A histidine on one of the target's helices lies amid the site studied here, with side chains of the starting nanobody (VHH) gathered around it. The target is a thiamine pyrophosphate enzyme N-terminal TPP-binding domain-containing protein from Pseudomonadota.

Target sequence: MHWIQVIIGPLETLTAARRELPAAVVCPLRQGFALIPITDEVEAALRVRGDQALAVRPHSGEMAVGVARLAAELSEAGPIVYAATYIHGGTGGQDAIAWLGGQVVINLGDDEDAMSPWPDSPISRVLRHIGVVAAEGEDEFDALGLGSHRSNEAWAKEAALDGAQGG

Starting nanobody sequence: QVQLQESGGGLVQAGGSLRLSCAVSGITFSDAVMYWYRQAPGKQRELVAIINLEGETLYADSAKGRFTISRDNTKNTVYLQMDNLKPEDTAVYYCNALVKKVLYWGQGTQVTVSS

A model of the two together, with the target as the first chain:
């Protein structure tokens, strides 16, 4: 099973975002990016702020309330990506949405009954168009290290352990 | 200093064509993902087309089949060829460059399509 919902962006941008969203955990990725897993705690914090959903939706899945507004706001400083996987038993798919300068620039997802073939998954294609570099023989999903954990909770736990080790 | 300078806008009859250019300086153009956006009066800015470092392209639904983005890395220039123009294409067109996670905006060029 591979089930994540994350916001991806420049490490500095996401680190600064914690001031307004202290429930967020920031997990470093490669190439100067990081992610925030959209955990239940983050989703609840976005609802409490009285978030007003923007008229943008993932292709095949559901995005937590307030994520689009957060992503649009953060994207004033650089690219922000919503990435989601819904993979169980070799079926399912992906969604990916990118914002730049407060606006959606890409919104890709798998069709209901067909996952996109490697290396052109929705997440890799979106990451490619925001300038993630993949070596020959890898896709952009792998180039950033997104495969390190299969759930939001695992990503959040990893960051907590890293902070304790640094401490 | 980074500069993005759009040109090629103007007044054109419906069904006509225009070619926009955006000359880029002050960054390594071959490392840039280039974008065309447009904004009509009273409307939100919208994406038109993307061309990445490797020349792969993506188009908004409103542009597919009519507009073509291209780049010339020897001239540090991105282009937008616009064919079969419609009055709904009337807008200020902006080029953007994304380099090393930093977004740069051009000043815009006006395109006006008359009936």
């Amino acid at each position: 099973m591979h089930w994540i919902q994350v916001i991806i962006g420049p490490l500095e941008t996401l680190t600064a975002a914690r001031r307004e969203l202290p429930a967020a955990v920031v997990c470093p990725l490669r190439q100067g990016f990081a992610l925030i897993p959209i955990t239940d705690e983050v989703e609840a914090a976005l609802r409490v702020r009285g978030d007003q959903a923007l008229a943008v939706r993932p292709h095949s899945g559901e995005m937590a309330v307030g994520v689009a507004r957060l992503a649009a706001e953060l994207s004033e400083a650089g690219p922000i990506v919503y990435a989601a996987t819904y993979i169980h038993g070799g079926t399912g798919g992906q969604d990916a949405i990118a914002w730049l300068g407060g606006q959606v620039v890409i919104n890709l997802g798998d069709d209901e009954d067909a996952m996109s073939p490697w290396p052109d998954s929705p997440i890799s294609r979106v990451l490619r168009h925001i300038g993630v570099v993949a070596a020959e023989g890898e896709d952009e999903f792998d180039a950033l290290g997104l495969g390190s954990h299969r759930s939001n909770e695992a990503w959040a736990k990893e960051a907590a352990l890293d902070g304790a080790q640094g401490g | 200093q980074v500069q993005l300078q759009e040109s090629g806008g103007g007044l054109v009859q419906a069904g006509g064509s225009l070619r926009l250019s955006c000359a880029v300086s002050g960054i390594t153009f071959s490392d840039a993902v280039m974008y065309w956006y447009r904004q009509a009066p009273g409307k939100q800015r919208e994406l038109v087309a993307i061309i990445n470092l490797e020349g792969e392209t993506l188009y908004a639904d409103s542009a597919k089949g009519r507009f073509t983005i291209s780049r010339d890395n020897t001239k540090n220039t991105v282009y937008l060829q616009m064919d079969n123009l419609k009055p709904e294409d009337t807008a200020v067109y902006y080029c953007n460059a994304l380099v090393k996670k930093v977004l740069y905006w051009g000043q815009g060029t006006q395109v006006t399509v008359s009936s």

All structures and binding effects here are computed predictions, not measurements. Residues are numbered sequentially along each chain, not by an antibody scheme. Each trial mutates the best binder so far, called the parent, and is compared with it.

## Trial 1: Tyr35Phe/Glu56Arg

Problem: Evaluate Tyr35Phe/Glu56Arg: better binder, worse binder, or equivalent?

Solution: A worse binder, by prediction. In the parent, Tyr35 of CDR1 lies against target Leu100 and Val105 and hydrogen-bonds to the backbone of target His129, while Glu56 of CDR2 forms a salt bridge with target Arg128. Phenylalanine lacks the bonding hydroxyl, and arginine would bring positive charges together. Either could be responsible, but the variant cannot be placed reliably on the target.

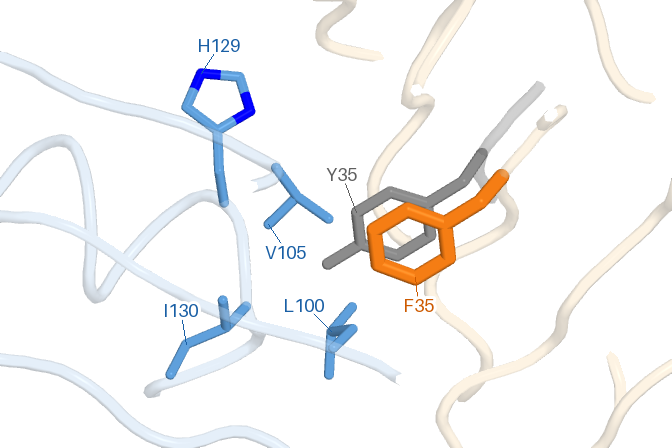
Tyr35Phe, with the old side chain in gray, the new one in orange, and target Leu100, Val105, His129 and Ile130 in blue. The close-ups each come from a single predicted structure, whose polar contacts are dashed; only those that persist from model to model count as bonds in the text.

## Trial 2: Val33Gln/Thr57His

Problem: Is the Val33Gln/Thr57His variant worth pursuing for binding?

Solution: No, it is predicted to bind far worse. The parent's Val33, in CDR1, rests on target His129, which Thr57 of CDR2 only grazes. A longer, polar glutamine may fit poorly in valine's place, but no dependable model of the complex emerges, and the mutations' effects cannot be separated.

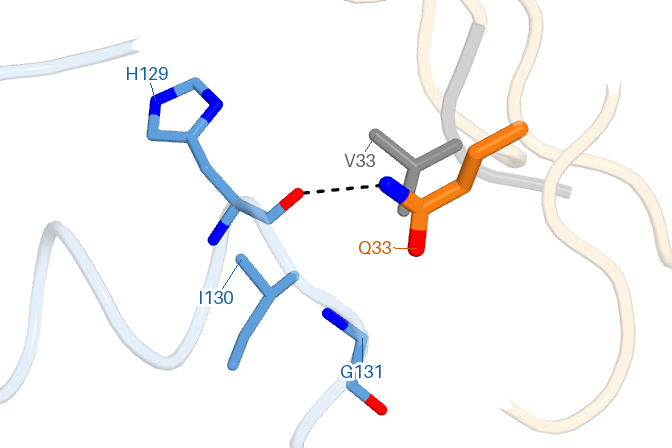
Val33Gln beside target His129, Ile130 and Gly131.

## Trial 3: Lys101Leu

Problem: Would Lys101Leu likely compromise the binder's hold on the target?

Solution: Unlikely; the hold is predicted to tighten. Lys101 of CDR3 lies across target Pro10, Gly32 and Phe33 and hydrogen-bonds to the backbone of target Gln31. Leucine gives up that bond, keeps the packing and also reaches target Pro79, suggesting that this largely nonpolar patch prefers a hydrophobic partner. Elsewhere, binder Asn52 gains a hydrogen bond to target His129, and binder Arg45 stops packing against target Gln103. This variant becomes the parent.

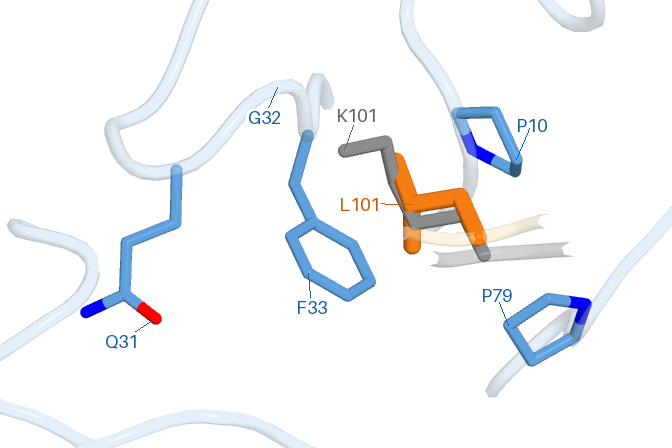
Lys101Leu among target Pro10, Gln31, Gly32, Phe33 and Pro79.

## Trial 4: Val33Ala

Problem: Evaluate Val33Ala: better binder, worse binder, or equivalent?

Solution: A far worse binder, as modelled. The parent's Val33 sits against target His129 and Ile130, whereas alanine scarcely reaches the histidine. The hydrogen bond from binder Asn52 to that histidine also disappears. Valine's methyl groups probably fill space that alanine leaves empty.

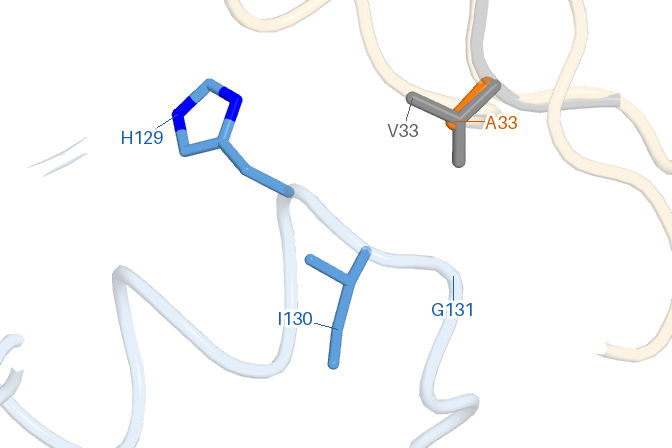
Val33Ala with target His129, Ile130 and Gly131.

## Trial 5: Asn52Ser

Problem: Is the Asn52Ser variant worth pursuing for binding?

Solution: Yes, its predicted binding is far better. Asn52 of CDR2 contacts target Arg128 and His129 and hydrogen-bonds to the latter. Serine keeps both contacts without the bond. Binder Glu56 also comes near the like-charged target Asp120, and binder Leu98 leaves target Leu100. These changes do not explain the gain, though a smaller residue may sit more easily against the helix. Ser52 is carried forward.

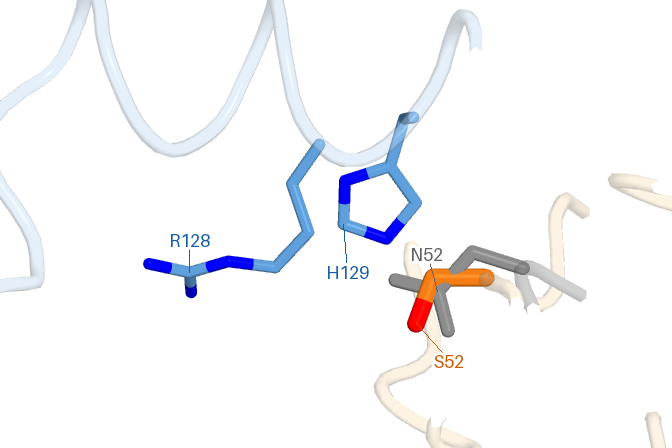
Asn52Ser next to target Arg128 and His129.

## Trial 6: Leu58Glu

Problem: Would Leu58Glu likely compromise the binder's hold?

Solution: Yes, a weaker hold is expected. Leu58 of CDR2 nestles against target Ile106 and His129. Glutamate retains these contacts and adds a salt bridge to target Arg125, but binder Ile50 loses target Ile106, and binder Ser52 loses target His129. The bridge apparently cannot repay the lost packing and the cost of putting a charge beside a nonpolar side chain.

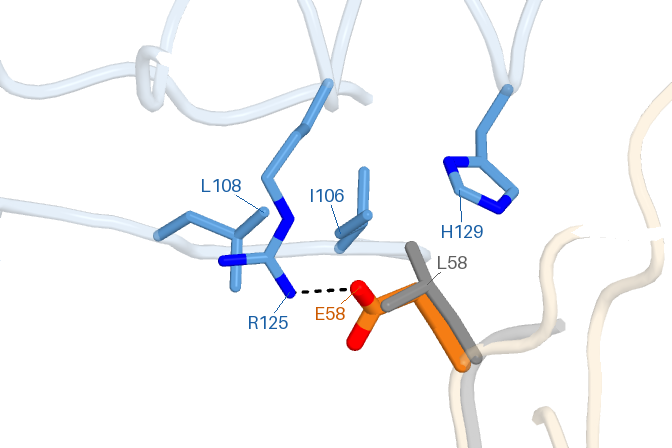
Leu58Glu with target Ile106, Leu108, Arg125 and His129.

## Trial 7: Leu58Trp

Problem: Evaluate Leu58Trp: better binder, worse binder, or equivalent?

Solution: A far worse binder, by computation. Tryptophan keeps leucine's contact with target Ile106 but trades target His129 for target Leu108, and binder Ser52 also parts from the histidine. Hydrophobicity alone seems insufficient, as the bulky ring probably disturbs the fit of CDR2 against the helix.

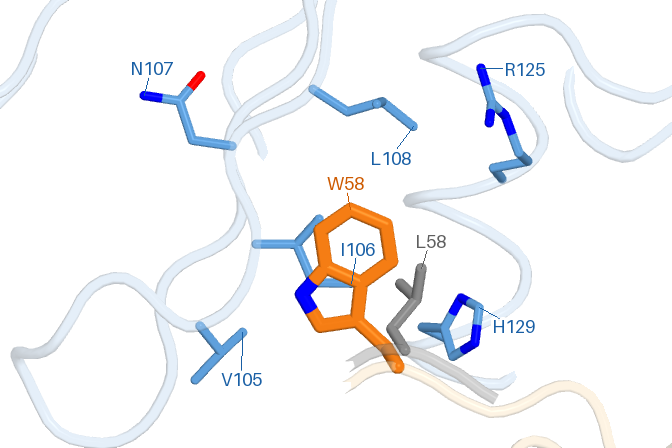
Leu58Trp near target Val105, Ile106, Leu108 and His129.

## Trial 8: Ile50Leu

Problem: Is the Ile50Leu variant worth pursuing for binding?

Solution: No, its modelled binding is much worse. At this CDR2 position both isomers touch target Ile106 and His129, and binder Leu98 even regains target Leu100. The contacts leave the loss unexplained. Perhaps isoleucine's branch near the backbone gives a shape that leucine cannot reproduce.

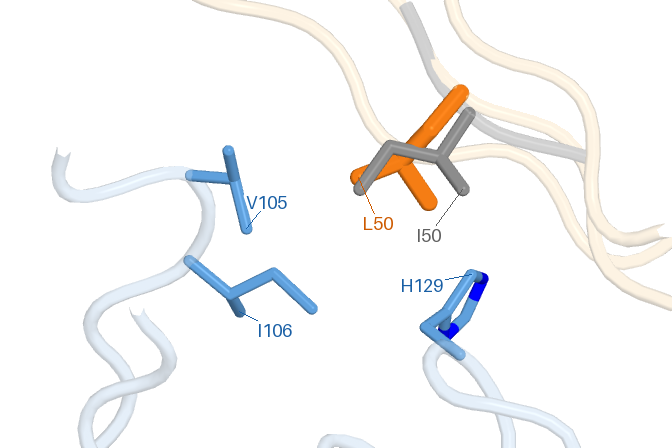
Ile50Leu beside target Val105, Ile106 and His129.

## Trial 9: Glu56Asp/Thr57Pro

Problem: Would Glu56Asp/Thr57Pro likely compromise the binder's hold?

Solution: Unlikely; the predicted hold stays about the same. Binder Glu56 forms salt bridges with target Arg125 and Arg128. The shorter aspartate keeps the Arg128 bridge and a backbone hydrogen bond to target His129, but loses the Arg125 bridge and the packing against the histidine. It also escapes the like charge of target Asp120, which may compensate. Proline, like the threonine it replaces, only brushes the target. Neither mutation is kept in this trial.

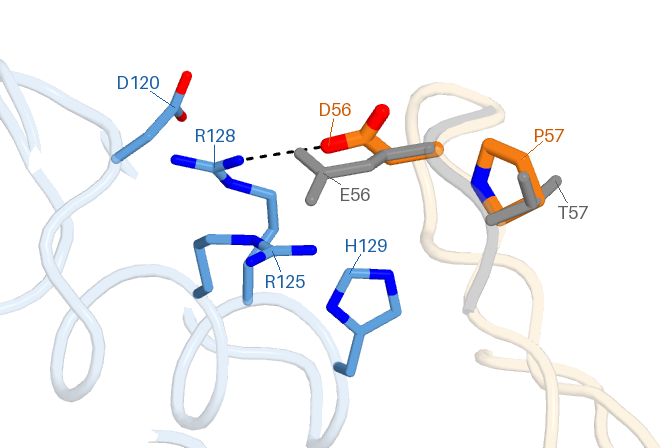
Glu56Asp/Thr57Pro with target Asp120, Arg125, Arg128 and His129.

## Trial 10: Leu58Gly

Problem: Evaluate Leu58Gly: better binder, worse binder, or equivalent?

Solution: A far worse binder is predicted. Without leucine's side chain, the position loses target Ile106 and hardly meets target His129, which binder Ser52 also leaves. New contacts of binder Tyr35 with target Val105 and binder Leu98 with target Leu100 do not make up the difference. Together with glutamate and tryptophan, glycine suggests that this spot needs a medium-sized nonpolar residue.

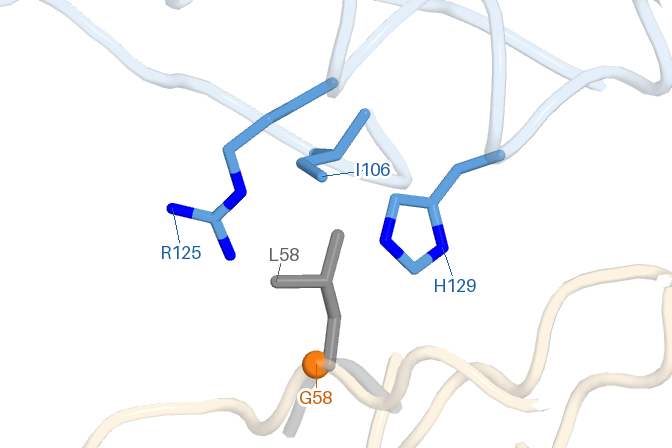
Leu58Gly near target Ile106, Arg125 and His129.

## Trial 11: Leu53Ile

Problem: Is the Leu53Ile variant worth pursuing for binding?

Solution: Not for binding, which is computed to be essentially unchanged. Leu53 of CDR2 skims Gly131 and Val133 in a target loop, and isoleucine settles more closely on that glycine. The contact seems too peripheral to matter much, and the parent keeps leucine.

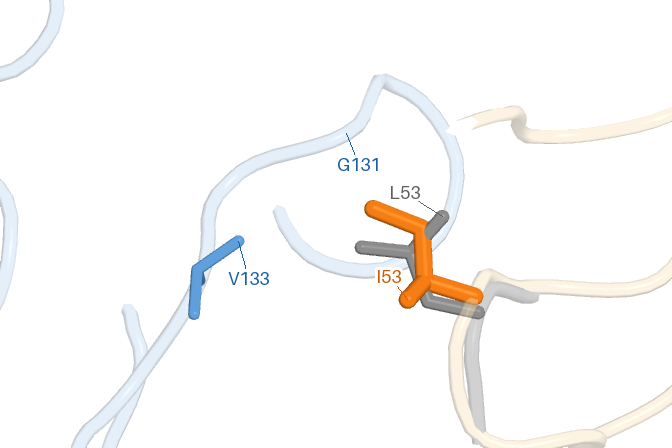
Leu53Ile beside target Gly131 and Val133.

## Trial 12: Ser52Thr

Problem: Would Ser52Thr likely compromise the binder's hold?

Solution: Yes, the modelled hold weakens. Threonine meets target Arg128 and His129 as serine does, but binder Glu56 loses its backbone hydrogen bond to the histidine, while binder Leu98 regains target Leu100. The extra methyl group may crowd CDR2, which would fit serine's advantage over the larger asparagine too.

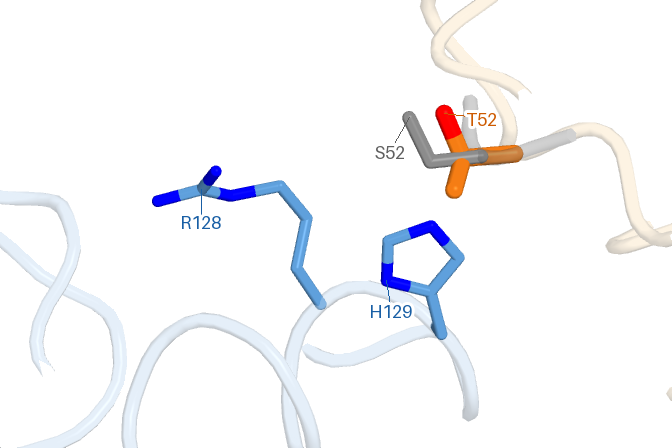
Ser52Thr with target Arg128 and His129.

## Trial 13: Leu98Arg

Problem: Evaluate Leu98Arg: better binder, worse binder, or equivalent?

Solution: A far worse binder, by prediction. The parent's Leu98, in CDR3, leans on target Pro79 and Ile130. With arginine the binding arrangement is uncertain, so its contacts are unknown. A long, charged side chain is probably a poor match for those nonpolar neighbors.

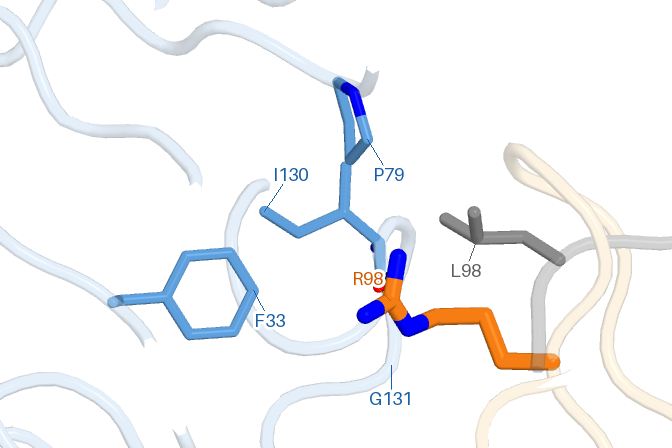
Leu98Arg among target Phe33, Pro79, Ile130 and Gly131.

## Trial 14: Thr57Pro/Leu101Phe

Problem: Is the Thr57Pro/Leu101Phe variant worth pursuing for binding?

Solution: Yes, it is expected to bind better. Phenylalanine covers target Pro10, Gly32, Phe33 and Pro79 as leucine does, and its broad ring may suit their proline and aromatic surfaces. Binder Pro57, like threonine, makes only glancing contact with target His129, but may stiffen CDR2. The neutral result of Glu56Asp/Thr57Pro hints that phenylalanine matters more, yet neither mutation is tested alone. Both pass into the new parent.

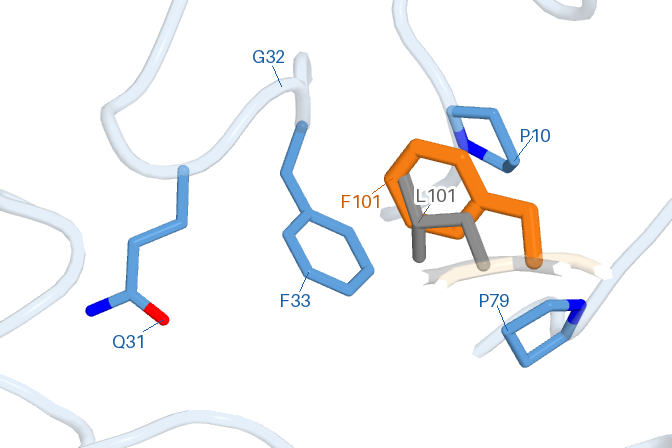
Leu101Phe with target Pro10, Gln31, Gly32, Phe33 and Pro79.

## Trial 15: Glu56Pro/Phe101Met

Problem: Would Glu56Pro/Phe101Met likely compromise the binder's hold?

Solution: Yes, the hold is predicted to loosen. Proline forfeits glutamate's salt bridges to target Arg125 and Arg128 and its backbone hydrogen bond to target His129. Methionine touches the same target residues as phenylalanine. Binder Ser52 gains hydrogen bonds to target His129 and the backbone of target Arg128, while binder Leu47 loses target Val105. The missing bridges are a plausible cause, but the more flexible methionine may contribute.

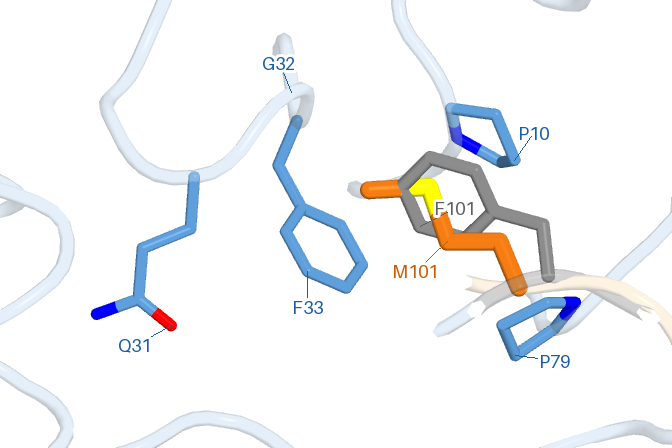
Phe101Met among target Pro10, Gln31, Gly32, Phe33 and Pro79.

## The final design and what the target wants

The best design comes from trial 14. It carries Asn52Ser/Thr57Pro/Lys101Phe and is predicted to bind far better than the starting nanobody, with a confidently modelled interface.

Final sequence: QVQLQESGGGLVQAGGSLRLSCAVSGITFSDAVMYWYRQAPGKQRELVAIISLEGEPLYADSAKGRFTISRDNTKNTVYLQMDNLKPEDTAVYYCNALVKFVLYWGQGTQVTVSS

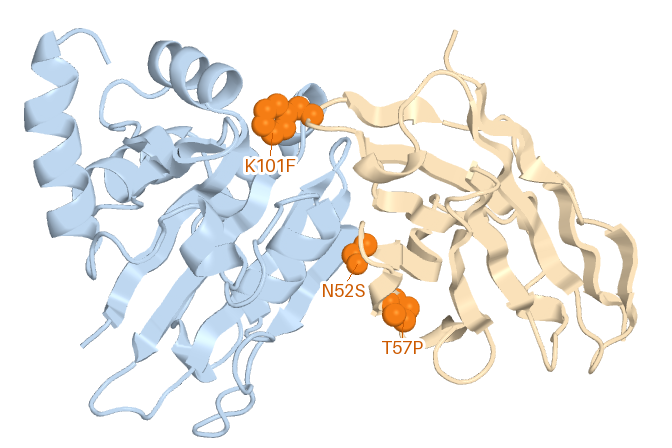
The final complex, with the target in pale blue, the binder in pale orange and the side chains that differ from the start as orange spheres.

The predictions favor a close fit around target His129, supplied by binder Val33, Ile50 and Leu58, a small serine at 52, and Tyr35 bonding to the histidine's backbone. An acidic residue at binder position 56 appears to suit the nearby target arginines. Binder position 53 accepts leucine or isoleucine, and 57 accommodates proline.

In CDR3, the predictions favor hydrophobic side chains: Leu98 against target Pro79 and Ile130, and leucine or phenylalanine at 101 against the patch around target Phe33. Binder Leu103 covers target Leu100, and framework Tyr37 and Leu47 cover target Val105, though these positions are untested.

The changes to avoid, by prediction, are a charge in place of binder Leu58 or Leu98, shrinking Val33 or Leu58, enlarging Ser52 or Leu58, and even swapping Ile50 for leucine. At this site, a well-fitting shape appears to matter more than an added hydrogen bond or salt bridge.